# Substitutions in a minibinder against a Leptospira repeat protein

A tryptophan, with its broad indole ring, was the landmark of the binding site on the target, a tetratricopeptide repeat protein from Leptospira. The site was mostly helical and mixed aromatic and aliphatic side chains with charged ones.

Target sequence: MRALCCIILFCASLPSSYAQEENRREWNKAAKQKVLLLHQSGKEAESLPFLEEYVKKNPNELIYKLYLARALFWRADLELPGHSEDVFSRMEKVRKIRDNYLRAAGLFEENVGYLGKVSPRDPDLGKWTFLWAMSEWYAGREDRAIQLFKKSFKHDFRLNQANYNIAAIYESLGQILDSQIYYGTYLKNEKELKEEE

Starting minibinder, 88 residues: DDDEEFYARVSRGYGFPGSDEPEAIIARAVRMIINLLKQILEALKKELEEGDDEDREEIERAIRIVEDIIFLLELYLRRLPGPASRRR

Predicted starting complex, target first:
């Protein structure tokens, strides 16, 4: 009787512990596949429930923190009100949008610098830096956004939009000459990109 | 191509910097309002640091409201037409 009870407890313990680890590994695998599919199809915001849980359980996987930052950015972008919407009656929604930009900026700050250090030729480094700049800009940090837009264009010359955005920021700061310089750069680069087709 | 979709998705107009087009004039007026609101925001933050604790909650509420209005105006600028209707 005692030996049978020990065997039953041991067998019950082993399959349960193994099943829990197997379920966790299978969930992680499925969550990663879902996240990658959603980001490849331009549905990044839909990945947020999976990314929030995955990053919480796997805090050392920095690329998934970048995916989380990108999903937060596009969530905020999707929730932007239309011109005809009454945004003043929905100020809590507006605050949530801003908070998503702030959180995205924090995650980009944490992880993009490291990515540039360990993988300086990553083909997406310019795009990550650009989304970081956008997040900082909408969080109200114009000086940081300008520096990051410059950096993103250095990484990826197809991000000419960065020069346009710098010009818009300088105009909003009242620095008209700097605005005109970057707008002129934008126009010149757009002409050259069209001619390379 | 995923890269082309990314570049299209981030191409947005904020009016034409330094232009006389109506959209650029509206954008400059909105940016002037944002500038004034940022000055008010800085005055409120200074009042929070130097003021008495009894007004603290009301000043913090005013700061949040001003930050929300600035954010709304910046969202409006994102939706203005871009240069030559660049990519919509």
């Amino acid at each position: 009787m005692r030996a049978l009870c020990c065997i039953i407890l041991f067998c019950a313990s082993l399959p349960s512990s193994y099943a829990q680890e197997e379920n966790r590994r299978e969930w992680n695998k499925a969550a990663k596949q879902k996240v990658l599919l959603l980001h490849q199809s331009g549905k990044e915001a839909e990945s947020l429930p999976f990314l929030e849980e995955y990053v919480k359980k796997n805090p050392n996987e920095l690329i998934y923190k970048l995916y989380l930052a990108r999903a937060l950015f596009w969530r905020a972008d999707l929730e932007l009100p239309g011109h005809s919407e009454d945004v003043f009656s929905r100020m809590e929604k507006v605050r949530k949008i801003r908070d998503n930009y702030l959180r995205a900026a924090g995650l980009f700050e944490e992880n993009v610098g490291y990515l540039g250090k360990v993988s300086p030729r990553d083909p997406d480094l310019g795009k990550w830096t650009f989304l970081w700049a956008m997040s900082e800009w909408y969080a109200g940090r114009e000086d940081r956004a300008i520096q990051l837009f410059k950096k993103s264009f250095k990484h990826d010359f197809r991000l000419n939009q960065a020069n346009y955005n710098i010009a818009a920021i300088y105009e909003s700061l009242g620095q008209i000459l700097d605005s005109q310089i970057y707008y002129g750069t934008y126009l010149k680069n757009e002409k050259e990109l069209k001619e390379e087709e | 191509d995923d890269d082309e979709e990314f570049y299209a998705r981030v191409s947005r107009g904020y009016g034409f910097p330094g232009s006389d087009e109506p959209e650029a004039i509206i954008a400059r007026a909105v940016r002037m309002i944002i500038n004034l609101l940022k000055q008010i925001l800085e005055a409120l933050k200074k009042e929070l640091e130097e003021g008495d604790d009894e007004d603290r909650e009301e000043i913090e509420r005013a700061i949040r409201i001003v930050e929300d209005i600035i954010f709304l105006l910046e969202l409006y600028l994102r939706r203005l037409p871009g240069p030559a209707s660049r990519r919509r």

The binder's first helix lay against that tryptophan, target W74, and against target K127, F130 and L159. A loop led on to the second helix, near target E171, while the third helix covered target V94 and R98. Each candidate was made from the incumbent, the best design so far, and compared with it. All structures and rankings were computed predictions, not laboratory measurements.

## S11F and R79L

The candidate carrying S11F and R79L ranked level with the starting design, which remained the incumbent. In the binder's loop, F11 rested on target Q161, which serine had only grazed. In the third helix, L79 stayed against target P81 and exchanged arginine's hydrogen bond to that residue's backbone for a backbone hydrogen bond with target H83. Binder K38 lost its salt bridge to target E142, so gains and losses may have cancelled.

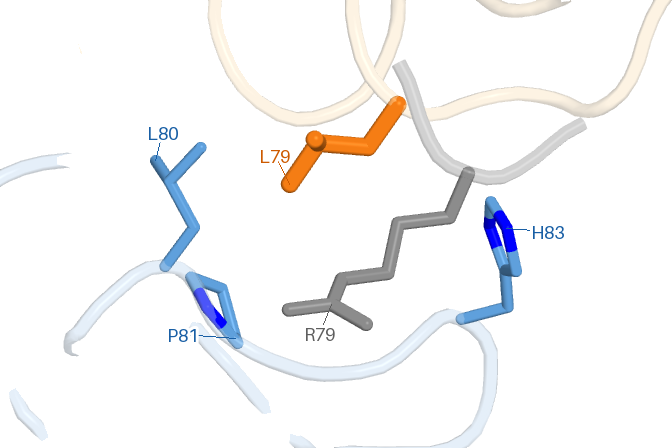
R79L beside target L80, P81 and H83, with the old side chain gray, the new one orange and target residues blue. Throughout, dashed lines are the polar contacts of just the one model drawn; the text counts only contacts that most of the models share.

## F6D and R79E

With F6D and R79E, the design ranked far worse than the incumbent. Binder F6, in the first helix, had nestled among target K127, L131 and L159, and binder R79 had donated a hydrogen bond to the backbone of target P81. Carboxylates suit neither role, but the variant could not be placed reliably on the target, leaving its contacts unknown.

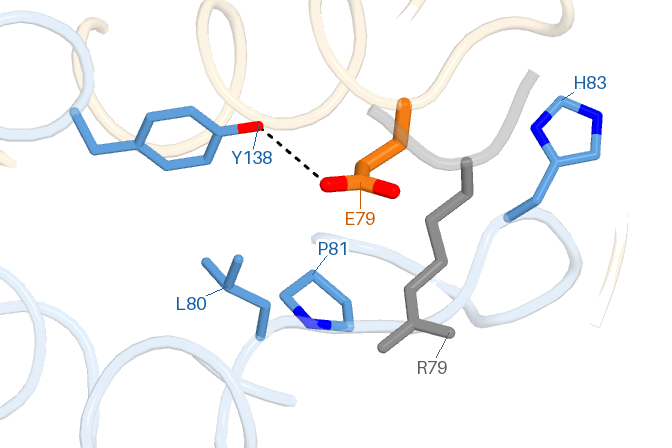
R79E with target L80, P81, H83 and Y138.

## R12F and D68F

The pair R12F and D68F outperformed the starting design in silico and became the incumbent. Binder loop residue 12 gave up a salt bridge with target D77 and settled against target M134, keeping its backbone hydrogen bond to target Q161. Methionine's flexible, sulfur-bearing side chain is a common partner for aromatic rings. In the third helix, F68 lost aspartate's salt bridges to target R95 and R98 and lay on M91, V94 and R95. Both substitutions traded charge pairing for nonpolar contact, and neither was tested alone.

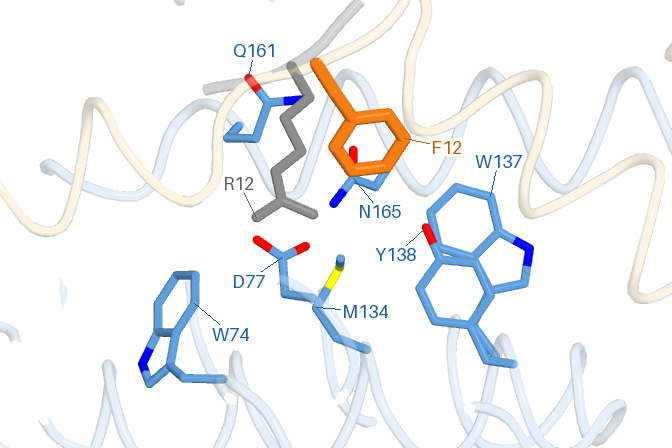
R12F among target residues including D77, M134 and Q161.

## K38H

K38H alone ranked better and was carried forward. In the binder's second helix, histidine replaced lysine's salt bridge to target E142 with a hydrogen bond and kept the contact with target L173. A compact polar ring may suit this junction of acid and leucine better than a long, flexible cation. Binder E74 also gained contact with target W137.

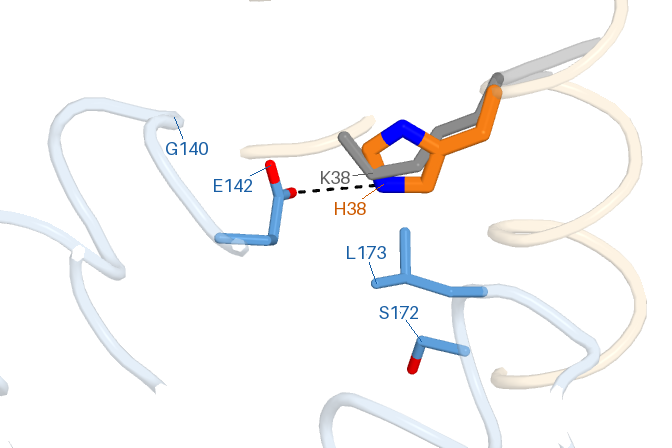
K38H near target E142, S172 and L173.

## R31Y and I34E

Combining R31Y with I34E gave a candidate that underperformed in silico. In the second helix, tyrosine still touched target A168 and E171 but could not reproduce arginine's salt bridge to E171. Binder E34 met target S172, as isoleucine had. Removing a positive charge and adding a negative one near a target glutamate was plausibly unfavorable.

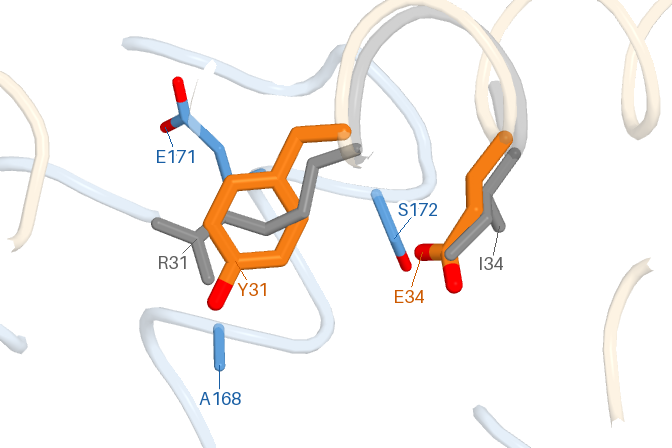
R31Y and I34E facing target A168, E171 and S172.

## Y14K and R78Q

Y14K together with R78Q ranked far worse. Binder Y14, in the loop, had made a backbone hydrogen bond to target Y164, while R78 in the third helix had paired with target D77 and leaned on L80 and Y138. Glutamine lacks arginine's charge and reach, but no dependable arrangement of the complex emerged to show which substitution mattered more.

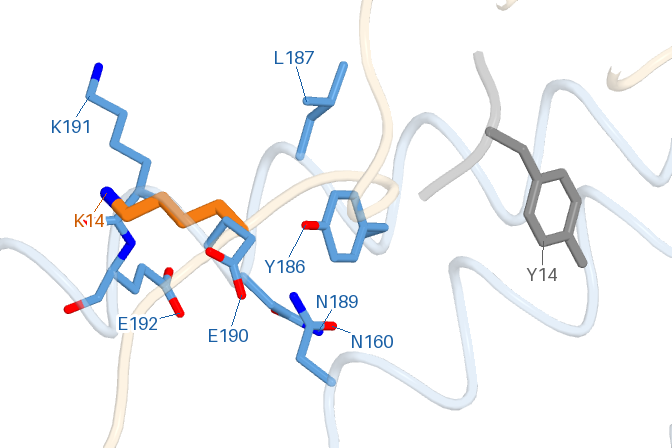
Y14K, laid onto the earlier design's pose, with target residues including Y186, L187 and E190.

## F16D, F68D and F71L

The candidate bearing F16D, F68D and F71L outperformed the incumbent in silico and replaced it. Binder loop residue 16 moved from target Y183 to L187. Restoring binder D68 recovered the salt bridges to target R95 and R98. Nearby in the third helix, L71 retained target V94, R98 and Y138 but no longer reached I97 or Y101. A smaller side chain was thus compatible with a better rank, although credit belonged only to the combination.

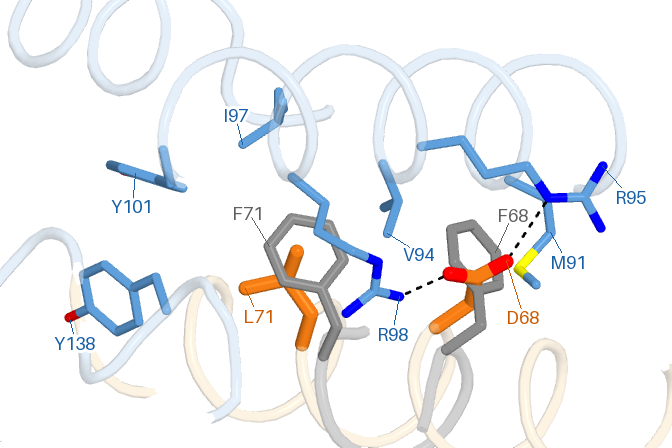
F71L and F68D against target residues including V94, R95, R98 and Y138.

## D68G

D68G left the ranking essentially unchanged and was not retained. Glycine surrendered the salt bridges to target R95 and R98 and only brushed M91 and V94. Neighboring binder E67 formed its own salt bridge with target R98, which may have compensated. The side chain at binder position 68 appeared dispensable in this setting.

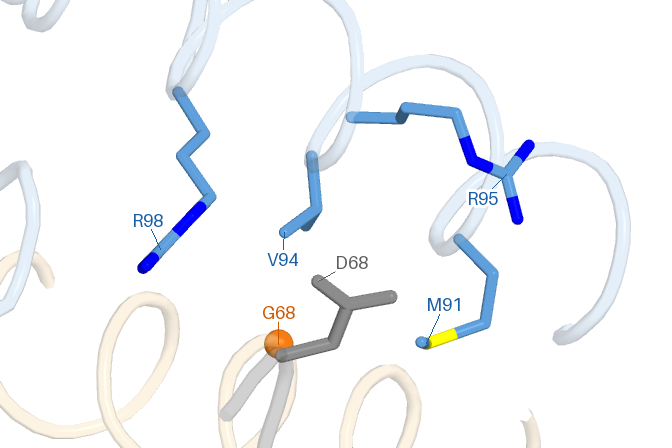
D68G with target M91, V94, R95 and R98.

## R9N, G13W and R31N

Introducing R9N, G13W and R31N made the design rank far worse. Binder R9, in the first helix, had paired with target E44 and lain against W74, and binder R31 had engaged target A168, E171 and S172. Neither of the shorter asparagines held a lasting contact, and W13 in the loop, like glycine, merely skimmed target Y164. The binder also shifted on the target, possibly because the arginines had helped to position it.

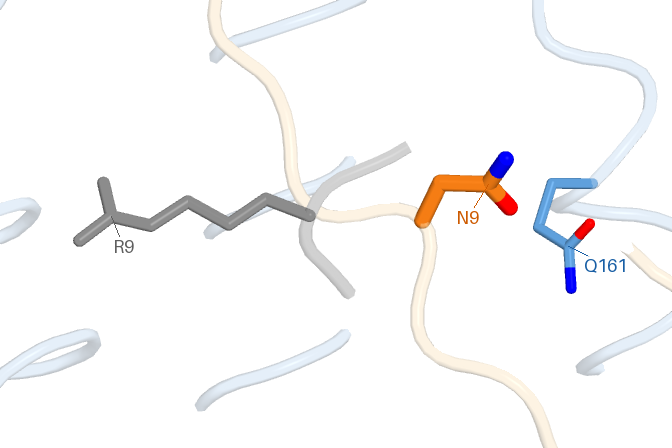
R9N and target Q161, with the old binder laid onto the new pose.

## V10F, I34L and H38R

The combination of V10F, I34L and H38R underperformed in silico by a wide margin. In the first helix, F10 added target F73, L131 and M134 to valine's contacts with W74 and F130. Binder L34 lost hold of target S172, and binder R38 formed a salt bridge with target E142 without touching L173. Binder E4 and Y7 also lost contacts, suggesting that the larger ring displaced the first helix, though the second-helix substitutions could equally have contributed.

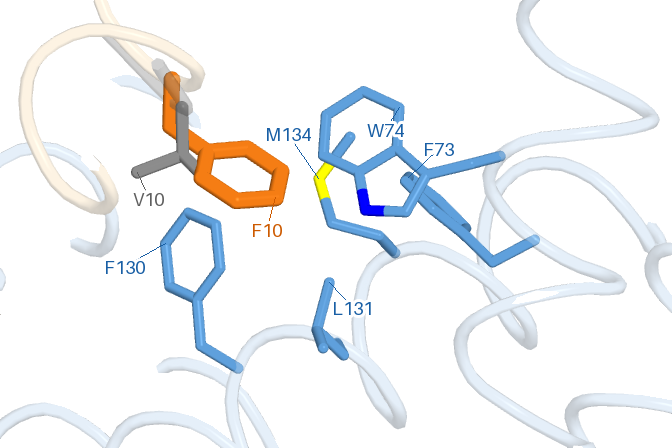
V10F among target F73, W74, F130, L131 and M134.

## P17F

P17F ranked on a par with the incumbent, so proline stayed. In the binder's loop, proline had touched target Y183, whereas phenylalanine also reached Y164, A167, A168 and E171. Binder R31 regained its salt bridge to target E171, but it and binder N35 lost interactions with target S172. The broader contact brought no predicted advantage.

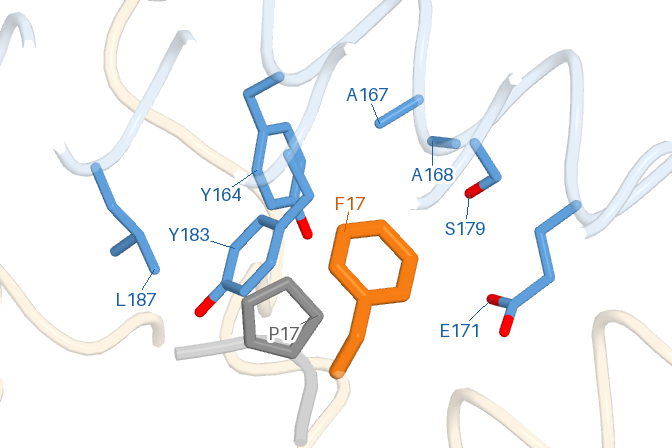
P17F with target residues including Y164, A168, E171 and Y183.

## Y7R, L75F and R78M

A worse rank followed Y7R, L75F and R78M. In the first helix, R7 lost tyrosine's hydrogen bond to target D156 and put a positive charge beside target R158. In the third, M78 kept contact with target M134 and Y138 but forfeited the salt bridge to D77. Binder F75 spread beyond target L80 and I97 to P81, V94, Y101 and Y138. Any benefit from that spread was probably outweighed by repulsion and lost polar interactions.

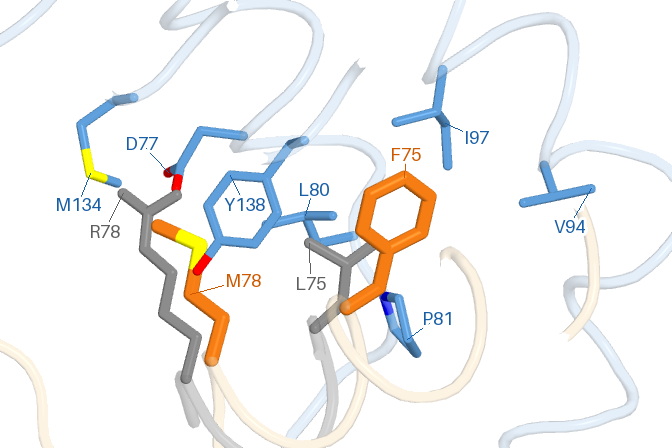
L75F and R78M with target residues including D77, L80, I97 and Y138.

## F6A

On its own, F6A underperformed the incumbent in silico. Alanine's methyl group did not maintain the ring's contacts with target K127, L131 and L159. Binder E4 also lost its salt bridge to target R158, and binder Y7 its hydrogen bond to target D156. The phenylalanine therefore seemed both to cover a nonpolar patch and to steady its neighbors, consistent with the earlier result for the pair containing F6D.

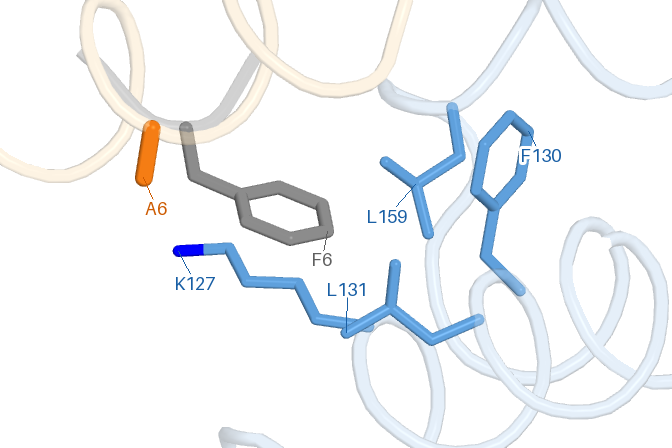
F6A beside target K127, F130, L131 and L159.

## N35G and L72P

The design ranked worse with N35G and L72P. In the second helix, N35 had lain against target S172 with a hydrogen bond between their backbones, whereas glycine hardly met it. In the third, P72 kept target V94 but lost P81. Glycine and proline both tend to destabilize helices, so the cost may have extended to the binder's fold.

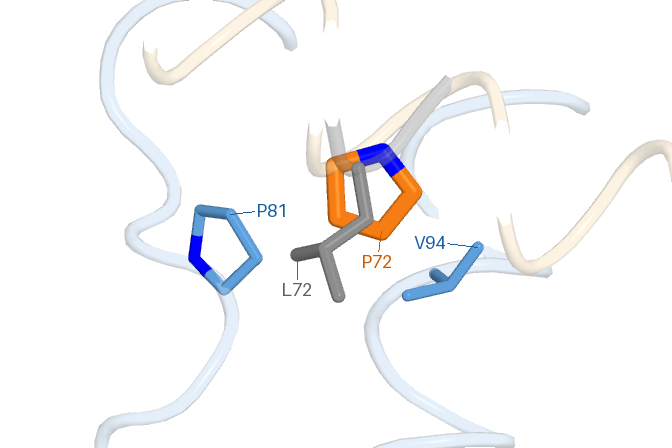
L72P with target P81 and V94.

## Y7T and R9L

Y7T paired with R9L ranked worse than the incumbent. Threonine kept none of tyrosine's contacts with target K127, D156, R158 and L159. Binder L9 still lay on target W74 but could not pair with target E44. Both shorter side chains lost polar interactions along the first helix, a likely reason for the decline.

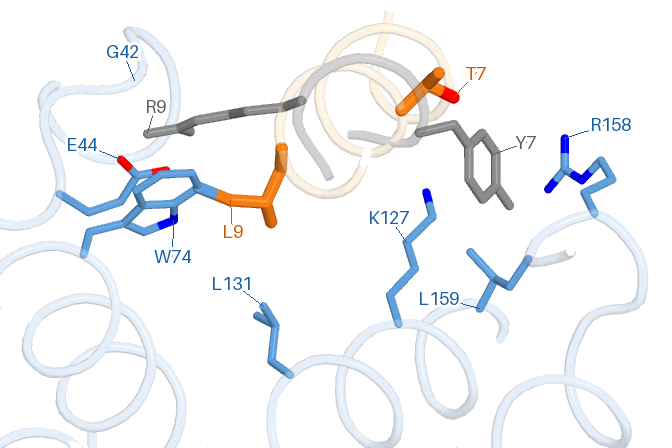
R9L and Y7T with target residues including E44, W74, R158 and L159.

## The final design and what the target favored

The best design overall carried R12F, F16D, K38H and F71L, with position 68 returned to aspartate. It ranked far better than the start, and its interface was predicted with confidence.

Final sequence: DDDEEFYARVSFGYGDPGSDEPEAIIARAVRMIINLLHQILEALKKELEEGDDEDREEIERAIRIVEDIILLLELYLRRLPGPASRRR

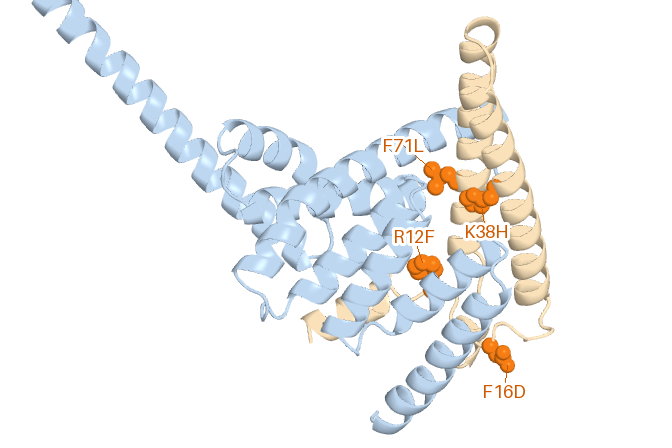
The final complex, with the target pale blue, the binder pale orange and side chains that differ from the start as orange spheres.

The predictions favored a first helix with aromatic F6 against target L131 and L159, Y7 bonded to target D156, and R9 spanning target E44 and W74, beside a compact V10. Of these, only F6 was tested alone. In the second helix they favored histidine over lysine at position 38, facing target E142 and L173. Combined substitutions gave less direct support to binder F12 on target M134, R31 near target E171, L71 on target V94, and R78 paired with target D77.

Binder positions 11, 17 and 68 tolerated change, and position 79 accepted leucine. The predictions disfavored candidates that stripped the first helix of its aromatic anchors, set like charges near target R158 or E171, or put glycine and proline together into the contacting helices. Extra bulk was no guarantee of improvement, since phenylalanine at binder position 10, 17 or 75 touched more of the target without yielding a better-ranked design.